Recognition of a Tr-type G domain protein by a minibinder

A surface that mixes charged side chains, hydrophobic patches and exposed backbone poses a chemical problem: a partner must cover the oily parts while compensating every polar group it strips of water. Such was the site on the target here, a bacterial Tr-type G domain-containing protein. All structures and binding outcomes were computed rather than measured.

The target sequence was: MARLTHLSVLVGLLGLGDDDSKPRDGNQRCMTDAPVSRIRNFCIIAHIDHGKSTLADRLLQDTGTVANRDMQEQFLDNMDLERERGITIKLQAARMNYTAADGEEYVLNLIDTPGHVDFSYEVSRSLQACEGALLVVDASQGVEAQTLANVYLALDNDLEIIPVLNKIDLPGADPDRIKEEVEAIIGLDCDNAIPCSAKTGMGVPEILQAVVDRVPPPKDAVEEPTKALIFDSYYDPYRGVIVYFRVMSGRISCKDKVLLMASKKTYELDEIGIMAPDQKKVDELHAGEVGYLAASIKAVAMPASATRSPW

The starting 64-residue minibinder was: MRVKVEKNGRWLYVYDDGIKIFSFPAEVLDQDNVRIEIPSFDDPDIKFIFEVRDGKLYADVERE

Predicted complex (target, then binder):
Amino acid sequence: MARLTHLSVLVGLLGLGDDDSKPRDGNQRCMTDAPVSRIRNFCIIAHIDHGKSTLADRLLQDTGTVANRDMQEQFLDNMDLERERGITIKLQAARMNYTAADGEEYVLNLIDTPGHVDFSYEVSRSLQACEGALLVVDASQGVEAQTLANVYLALDNDLEIIPVLNKIDLPGADPDRIKEEVEAIIGLDCDNAIPCSAKTGMGVPEILQAVVDRVPPPKDAVEEPTKALIFDSYYDPYRGVIVYFRVMSGRISCKDKVLLMASKKTYELDEIGIMAPDQKKVDELHAGEVGYLAASIKAVAMPASATRSPW
Amino acid sequence: MRVKVEKNGRWLYVYDDGIKIFSFPAEVLDQDNVRIEIPSFDDPDIKFIFEVRDGKLYADVERE
């Protein structure tokens, strides 16, 4: 039985439930071929106006995760990939395959941080699923107060921070001044900050390679008891509750039951999968991997006499 | 009212004391007269109750 936990209230990963439910179906794997050492989990920390969406779009495009034809159908303008009619998918992570300079194929999981309204709280949950973060600062403006809070949260979680100086193509860009500002305000060493223009694509290959080079891989914990970190969730009218998670240790299979560690309740697992960027079913996910699961929590019809109105 | 529902684009976001706890696509409002019970991921003693009636999403907290 796989175990899920949610750390949004400082409840640690307790690894409770020393179950005997770790069966392996090695012949039915549909998962990544990359070893844990070639997985990178990261997010983007940026003010909304500093080019986060455009940069994320370029990362998806430059890795071939989204085909160039699909990018021109408004994908570039809306990076969250929420489909219009009937869309039940909330895009909170994207798995990318990247061939790095060493010729090896890496799996890069971009974990989306929430927008400005939920910034500090949802970012904390997403940060715990990552080993690194891109700190994106507009080279013509500088660090915004909202960005500082998220950077401090990332540092508190021991994330590797890669400074990225975006919009270097603008006439007001002053990368040396912005590096000094970041160093003075945050205390980060910006000697290896990466200049880029997400608009033109300049510097994006260097960012991808830096993720490979500087973000640590996840812990190789596949032989430990199964635990997963929940970092987002939403309701699908057809599949019920969808949970986005990172496997912290062990492995989780579509044949498992899941335990919500805070509530101590067990749910049947209808499917698991990856986001590439559309949801795609797989049989198993291992430590270090990021995916979604569908739990059997669905709407039921109400009897007419049972209505409530808390408002 | 502790639990608040806000529409943001194609999503209905649910906040508990200012913290977003869950998301529903706006299409959930097409399911009329239904109830969804979701345990809190953070507090073992509570669950959230969602009901769709007359094209609106209502939210409540229930102690177990």
């Amino acid at each position: 039985m796989a175990r899920l936990t949610h750390l949004s209230v400082l409840v640690g990963l307790l690894g409770l439930g020393d179950d005997d439910s770790k069966p392996r179906d090695g012949n039915q794997r549909c998962m990544t071929d990359a070893p844990v050492s070639r997985i990178r989990n990261f997010c983007i920390i940026a003010h909304i106006d500093h080019g986060k969406s455009t940069l994320a779009d370029r990362l998806l495009q430059d890795t071939g995760t989204v085909a160039n034809r699909d990018m021109q159908e408004q994908f570039l303008d809306n990076m969250d990939l929420e489909r219009e009619r009937g869309i039940t998918i909330k895009l909170q992570a994207a798995r990318m395959n990247y061939t790095a300079a060493d010729g090896e194929e890496y799996v890069l999981n971009l974990i989306d941080t929430p927008g400005h309204v939920d910034f500090s709280y949802e970012v904390s949950r997403s940060l715990q699923a990552c080993e690194g973060a891109l700190l994106v600062v507009d080279a013509s403006q500088g660090v915004e107060a909202q960005t500082l809070a998220n950077v401090y949260l990332a540092l508190d979680n021991d994330l590797e921070i890669i400074p990225v100086l975006n919009k270097i193509d603008l006439p007001g860009a002053d990368p040396d001044r912005i590096k000094e500002e970041v160093e003075a305000i945050i205390g980060l060493d910006c000697d290896n900050a990466i200049p880029c223009s997400a608009k033109t694509g300049m510097g994006v290959p260097e960012i991808l390679q830096a993720v490979v080079d500087r973000v640590p891989p996840p812990k190789d914990a596949v032989e430990e008891p199964t635990k997963a970190l929940i970092f987002d969730s939403y309701y699908d009218p057809y599949r019920g509750v969808i949970v986005y998670f990172r496997v912290m240790s062990g492995r989780i299979s579509c044949k498992d039951k899941v335990l919500l560690m805070a509530s101590k309740k067990t749910y049947e697992l209808d499917e698991i999968g990856i986001m590439a960027p559309d949801q795609k079913k797989v049989d198993e996910l291992h430590a270090g991997e990021v995916g979604y699961l569908a739990a059997s929590i669905k709407a039921v019809a109400m009897p007419a006499s049972a209505t409530r109105s808390p408002w | 009212m502790r639990v608040k529902v806000e529409k943001n684009g194609r999503w209905l976001y649910v906040y508990d004391d200012g913290i977003k706890i869950f998301s529903f696509p706006a299409e959930v409002l097409d399911q009329d007269n239904v109830r969804i019970e979701i345990p809190s991921f953070d507090d073992p003693d509570i669950k959230f109750i969602f009901e769709v009636r007359d094209g609106k999403l209502y939210a409540d907290v229930e102690r177990e």

Each candidate carried mutations in the binder and was compared with the baseline, the best design up to that point.

The first candidate changed Lys20 to Thr and Glu27 to Thr. Lys20 had formed a salt bridge with target Glu122, while Glu27 only grazed the target. The pair appeared strongly unfavorable to predicted binding. Thr20 scarcely reached Glu122, and binder Glu64 lost its salt bridge to target Lys265, suggesting a cost in charge pairing.

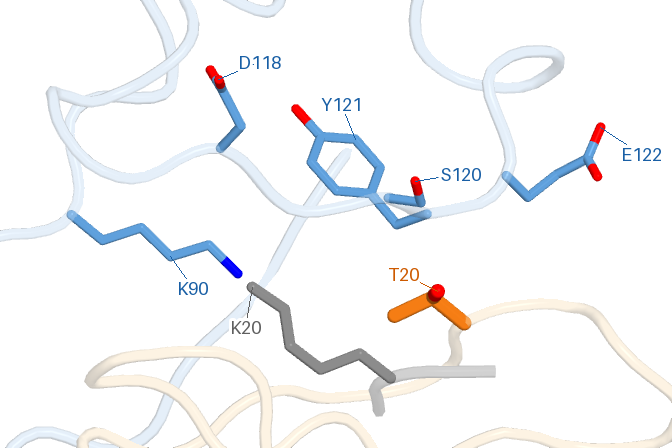
Lys20 to Thr near target Lys90 and Glu122, with the old side chain gray, the new one orange and target residues blue. Here and below, any dashes link polar atoms that lie close in one sampled model; the text counts only contacts that most of the models share.

Next came Ser23 to Arg and Asp43 to Pro. Ser23 had hydrogen-bonded to target Lys90, and Asp43 brushed target Ala262. The mutations made the modelled binder less sticky. Arg23 paired with target Asp232, but the binder shifted and its Trp11 left Lys90, perhaps displaced by the long, positive newcomer.

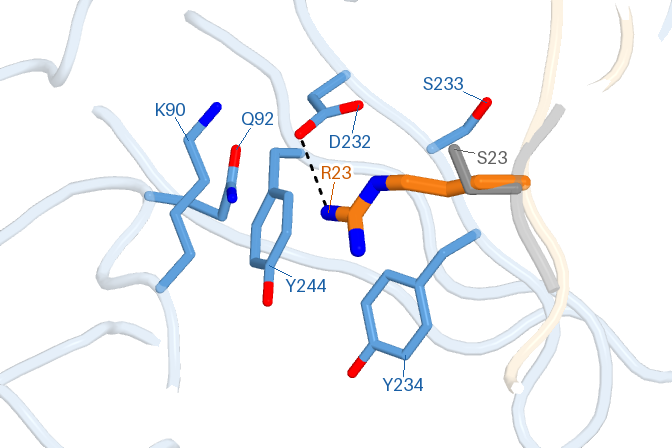
Ser23 to Arg near target Lys90, Asp232 and Tyr234.

Ile21 to His and Ser40 to Leu altered residues lightly touching the target, the former at Ser233 and the latter at Ala262 and Ser263. Swapped into the baseline, they severely impaired predicted binding. His21 hydrogen-bonded to target Arg3, but the salt bridges of binder Lys20 and Glu64 disappeared, apparently a poor exchange.

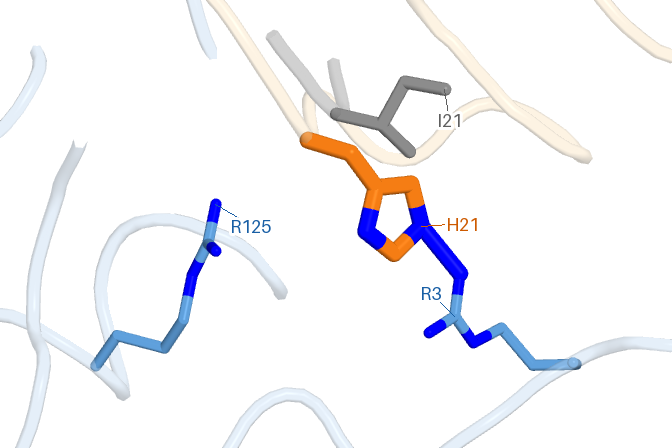
Ile21 to His near target Arg3 and Arg125.

Asn8 to His was paired with Phe22 to Leu. Asn8 had no lasting contact, whereas Phe22 lay against target Ser233, Tyr234, Tyr235 and Val241. The computed effect was favorable, and this candidate became the baseline. His8 stayed clear of the target, and Leu22 gave up only Tyr235. The smaller side chain may have let the binder resettle: its Glu37 gained a backbone hydrogen bond to target Ala299, and its Phe41 reached target Val243.

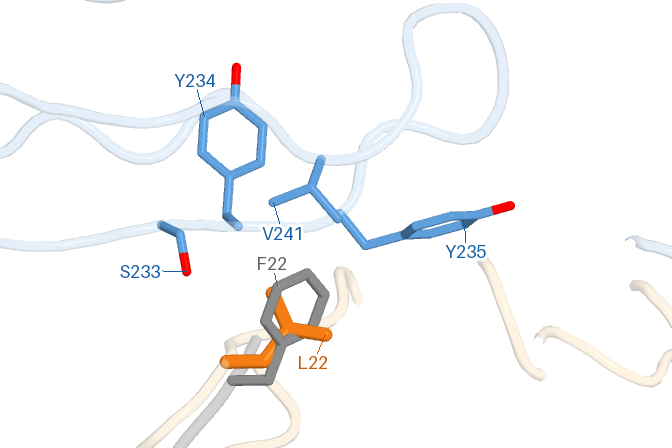
Phe22 to Leu near target Ser233, Tyr234, Tyr235 and Val241.

Asp17 to Tyr and Pro25 to Thr followed. Asp17 had skimmed target Arg3, and Pro25 rested on target Tyr235. Together they seemed highly unfavorable to predicted binding. No reliable bound arrangement emerged, so contacts could not explain the loss.

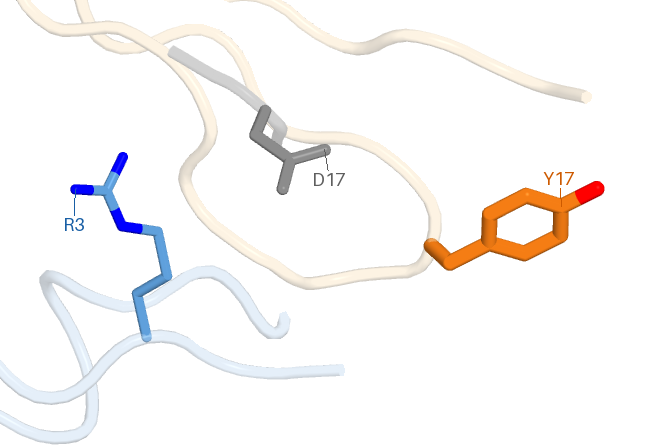
Asp17 to Tyr near target Arg3, superimposed on the baseline pose.

Another candidate combined Ala26 to Asp, Val28 to Ile and Gln31 to Glu. Of these, only Gln31 had approached the target, faintly, at Pro237. The modelled binder was about as sticky as before, and the baseline stood. Ile28 merely brushed target Tyr235 and the others made no stable contact, consistent with a peripheral role in this pose.

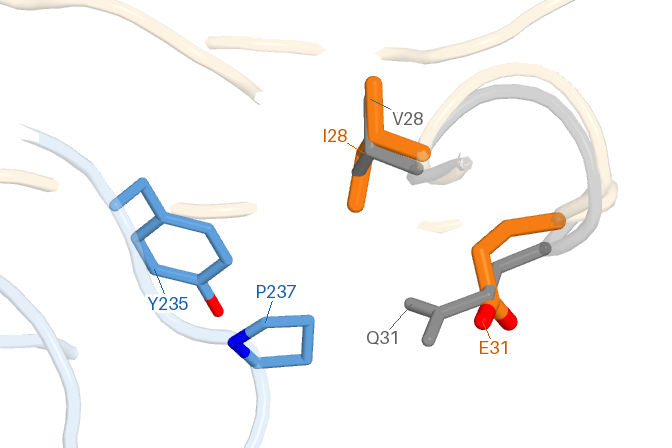
Val28 to Ile and Gln31 to Glu near target Tyr235 and Pro237.

Trp11 to Lys came with Ile36 to Phe. Trp11 had hydrogen-bonded to target Asp80 and nestled against target Thr88, Ile89, Lys90 and Tyr234; Ile36 touched target Tyr235. In the baseline, these mutations greatly weakened predicted binding. Phe36 retained Tyr235, but Lys11 made only glancing contacts in a shifted pose. A flexible, charged chain probably could not replace the broad indole ring.

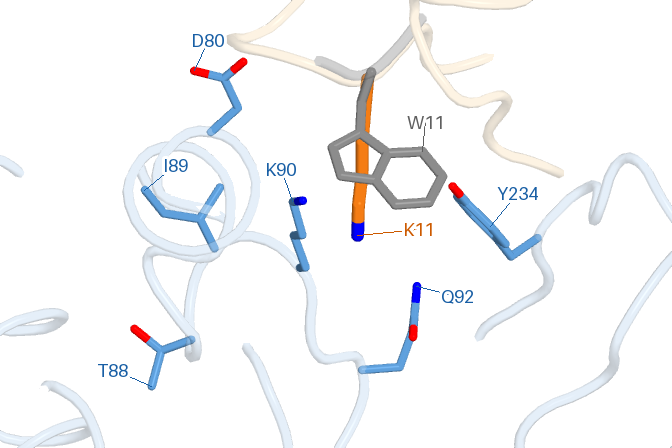
Trp11 to Lys near target Asp80, Ile89, Lys90 and Tyr234.

The same two positions were then changed as Trp11 to Lys and Ile36 to Tyr. The computed effect was again severely detrimental. Tyr36 met target Tyr235 and Ala301, while Lys11 held only target Tyr234. The missing tryptophan was the likely cause, although both candidates also put a ring at position 36 and lost the backbone bond to target Ala299.

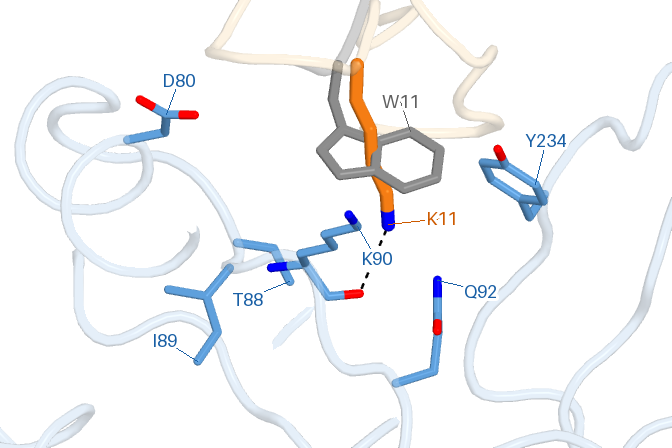
Trp11 to Lys near target Thr88, Gln92 and Tyr234.

Ser23 to Ala and Glu37 to Gln replaced residues whose backbones bonded to target Tyr235 and Ala299, respectively. The combination appeared unfavorable to predicted binding. Ala23 preserved the serine's contacts, but Gln37 bonded to target Val300 instead, and binder Leu22 left target Val241. Altered strand pairing may have been responsible.

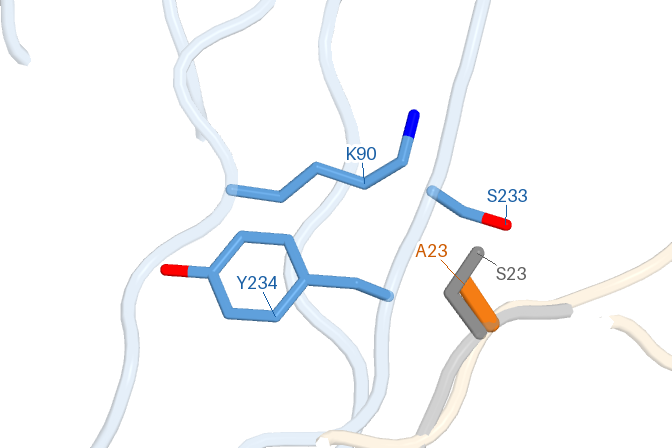
Ser23 to Ala near target Lys90, Ser233 and Tyr234.

Arg35 to His and Glu37 to Arg lay on one strand. Arg35 had bonded to the backbone of target Met302, near the like-charged target Arg308, and Glu37 to target Ala299. The mutations left the modelled binder less adherent. His35 lay along target Ala301 to Pro303, and Arg37 kept the backbone bond. However, a shift drew binder Pro39 off target Lys265 and brought binder Lys47 near it, possibly adding repulsion.

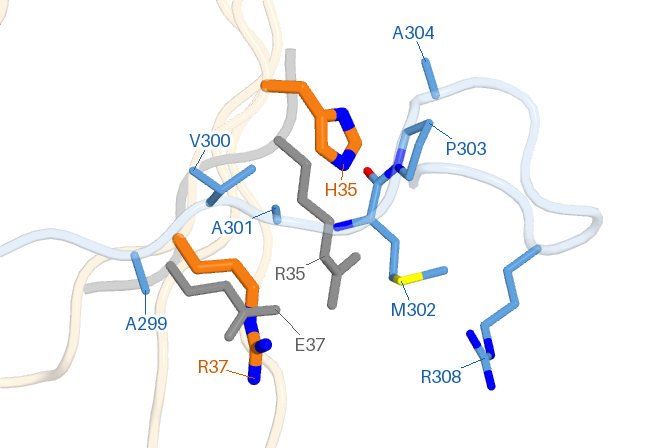
Arg35 to His and Glu37 to Arg near target Ala299, Met302 and Arg308.

Ser23 to Asp, Glu27 to Ser and Ile46 to Val came together. Ser23 had touched target Lys90 and Tyr234, Glu27 hydrogen-bonded to target Thr88, and Ile46 had no regular partner. Introduced into the baseline, they impaired predicted binding. Asp23 formed a salt bridge with Lys90 but sat near target Asp232, and Ser27 lost Thr88. Repulsion and the missing bond plausibly outweighed the new pairing.

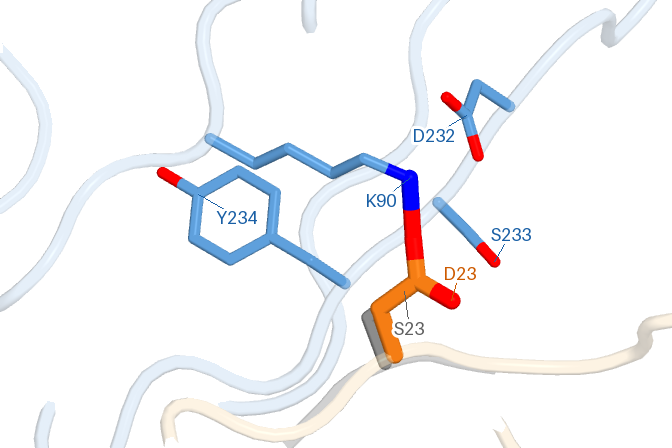
Ser23 to Asp near target Lys90 and Asp232.

The next mutations were Lys20 to His, Asn33 to Gly and Asp42 to Tyr. Lys20 had rested on target Glu122 near the positive target Lys90, Asn33 bonded to the backbone of target Ala304, and Asp42 made only light contact. The predicted effect was favorable, and all three entered the baseline. In an adjusted pose, His20 hydrogen-bonded to target Glu122 and Arg125, and binder Tyr13 to target Lys90. Gly33 and Tyr42 touched little or nothing, so the new polar network was a plausible explanation, though no mutation was tested alone.

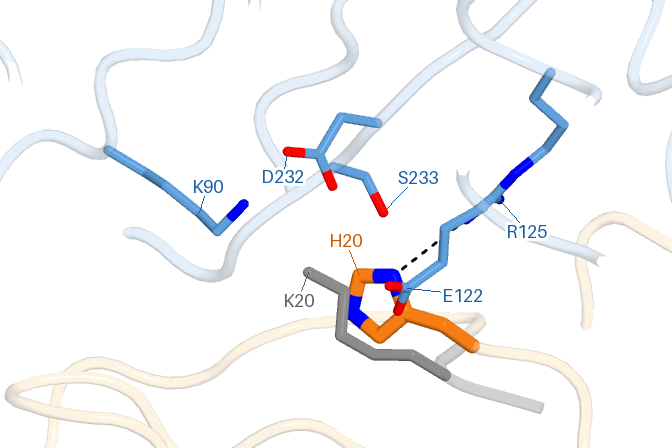
Lys20 to His near target Lys90, Glu122 and Arg125.

Leu22 to Glu, Asp32 to Leu and Phe41 to Thr followed. Leu22 had covered target Ser233, Tyr234 and Val241, and Phe41 sat among target Val241, Val243, Leu260 and Ile297; Asp32 was unengaged. The set seemed deeply unfavorable to predicted binding. No dependable pose was found, but a charge and a small polar group would presumably suit this largely oily surface poorly.

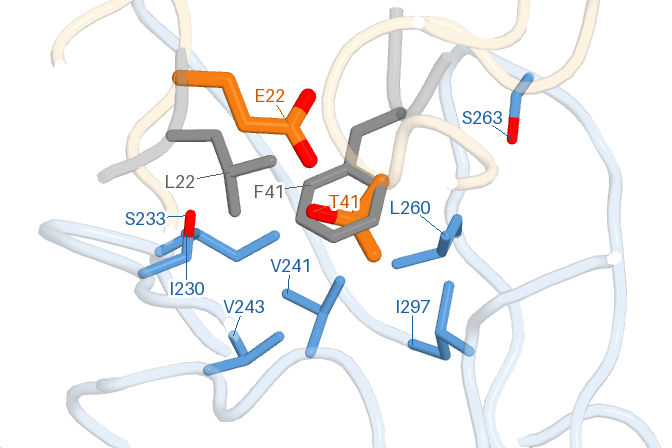
Phe41 to Thr and Leu22 to Glu near target Val241, Val243 and Leu260, superimposed on the baseline pose.

Two reversions, His20 to Lys and Leu22 to Phe, accompanied Val34 to Phe. His20 had engaged target Glu122 and Arg125, Leu22 the patch around target Val241, and Val34 target Trp311. The modelled binder was scarcely more or less sticky, and the baseline was retained. Lys20 paired with target Asp232 and both phenylalanines reached target Tyr235, perhaps offsetting the loss of the histidine's bonds and the backbone bond to target Ala299.

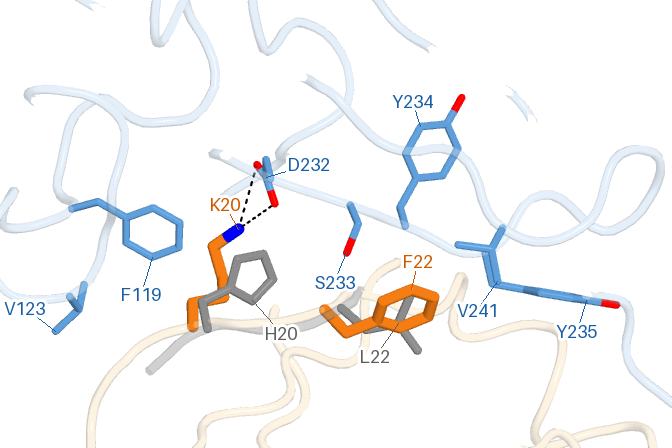
His20 to Lys and Leu22 to Phe near target Asp232, Tyr235 and Val241.

Gly33 to Ser was combined with Glu37 to Met. Gly33 had no persistent contact, while Glu37 lay against target Ala299, bonded through the backbone. Placed in the baseline, the pair sharply reduced predicted binding. Without a trustworthy pose, the cause remained unclear.

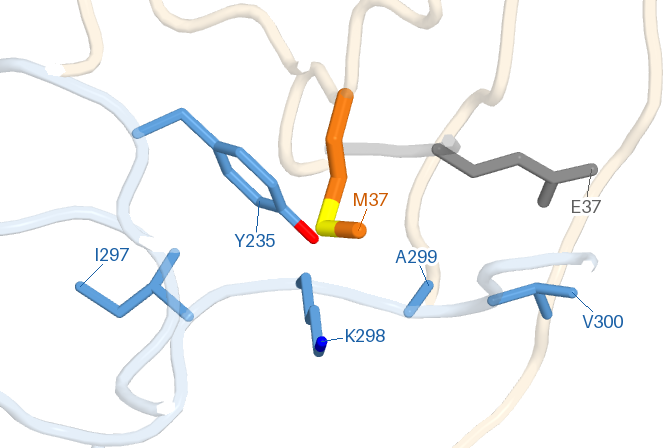
Glu37 to Met near target Lys298 and Ala299, superimposed on the baseline pose.

Gln31 to Glu, Ile38 to Leu and Asp45 to Asn formed another candidate. Gln31 had touched target Trp311, Ile38 target Tyr235 and Val241, and Asp45 nothing consistently. The computed effect was detrimental. Leu38 moved to target Ile297 as the pose shifted, binder Phe41 left Val241, and the backbone bond to target Ala299 broke. Side-chain branching may have mattered, although Glu31 also lost Trp311.

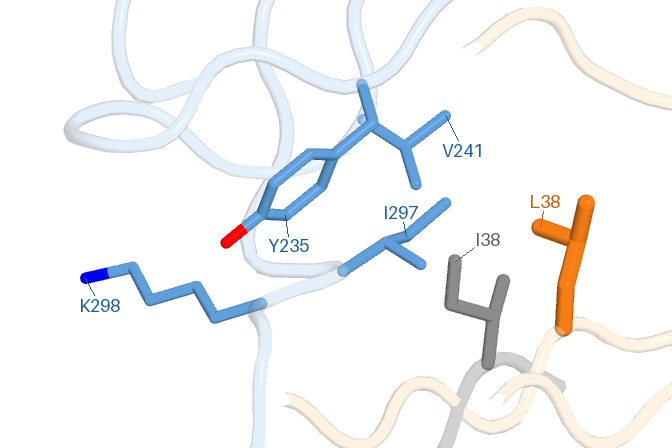
Ile38 to Leu near target Tyr235, Val241 and Ile297.

The best design overall carried Asn8 to His, Lys20 to His, Phe22 to Leu, Asn33 to Gly and Asp42 to Tyr. It was predicted to bind far better than the start, with a confidently modelled interface.

Its sequence was: MRVKVEKHGRWLYVYDDGIHILSFPAEVLDQDGVRIEIPSFYDPDIKFIFEVRDGKLYADVERE

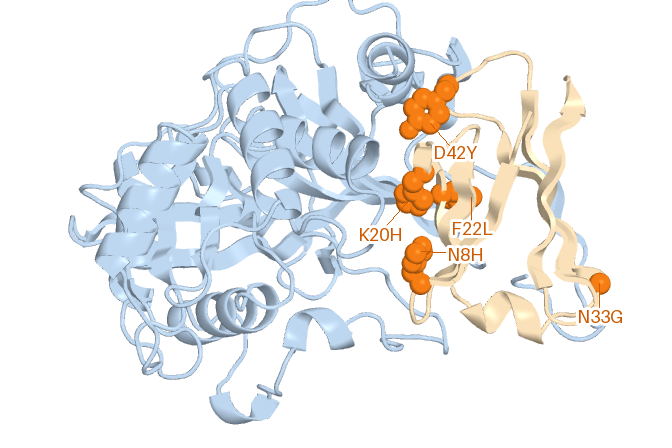
The final complex, with the target pale blue, the binder pale orange and side chains that differ from the start as orange spheres.

The predictions favored a binder that joined backbone pairing to hydrophobic fit. Binder position 23 bonded to the backbones of target Ser233 and Tyr235, and position 37 to target Ala299; every candidate that replaced Ser23 or Glu37 fared worse. Around these bonds, the favored binder had a broad aromatic at 11 against target Ile89, Lys90 and Tyr234, hydrophobic side chains at 22, 38 and 41 around target Val241, and histidine or lysine at 20, able to reach a target carboxylate. The predictions argued against charge at binder positions 11, 22 and 23, and against threonine at 20 or 41, and a new salt bridge did not by itself signal improvement. Because mutations always came in groups, each of these preferences remained an inference.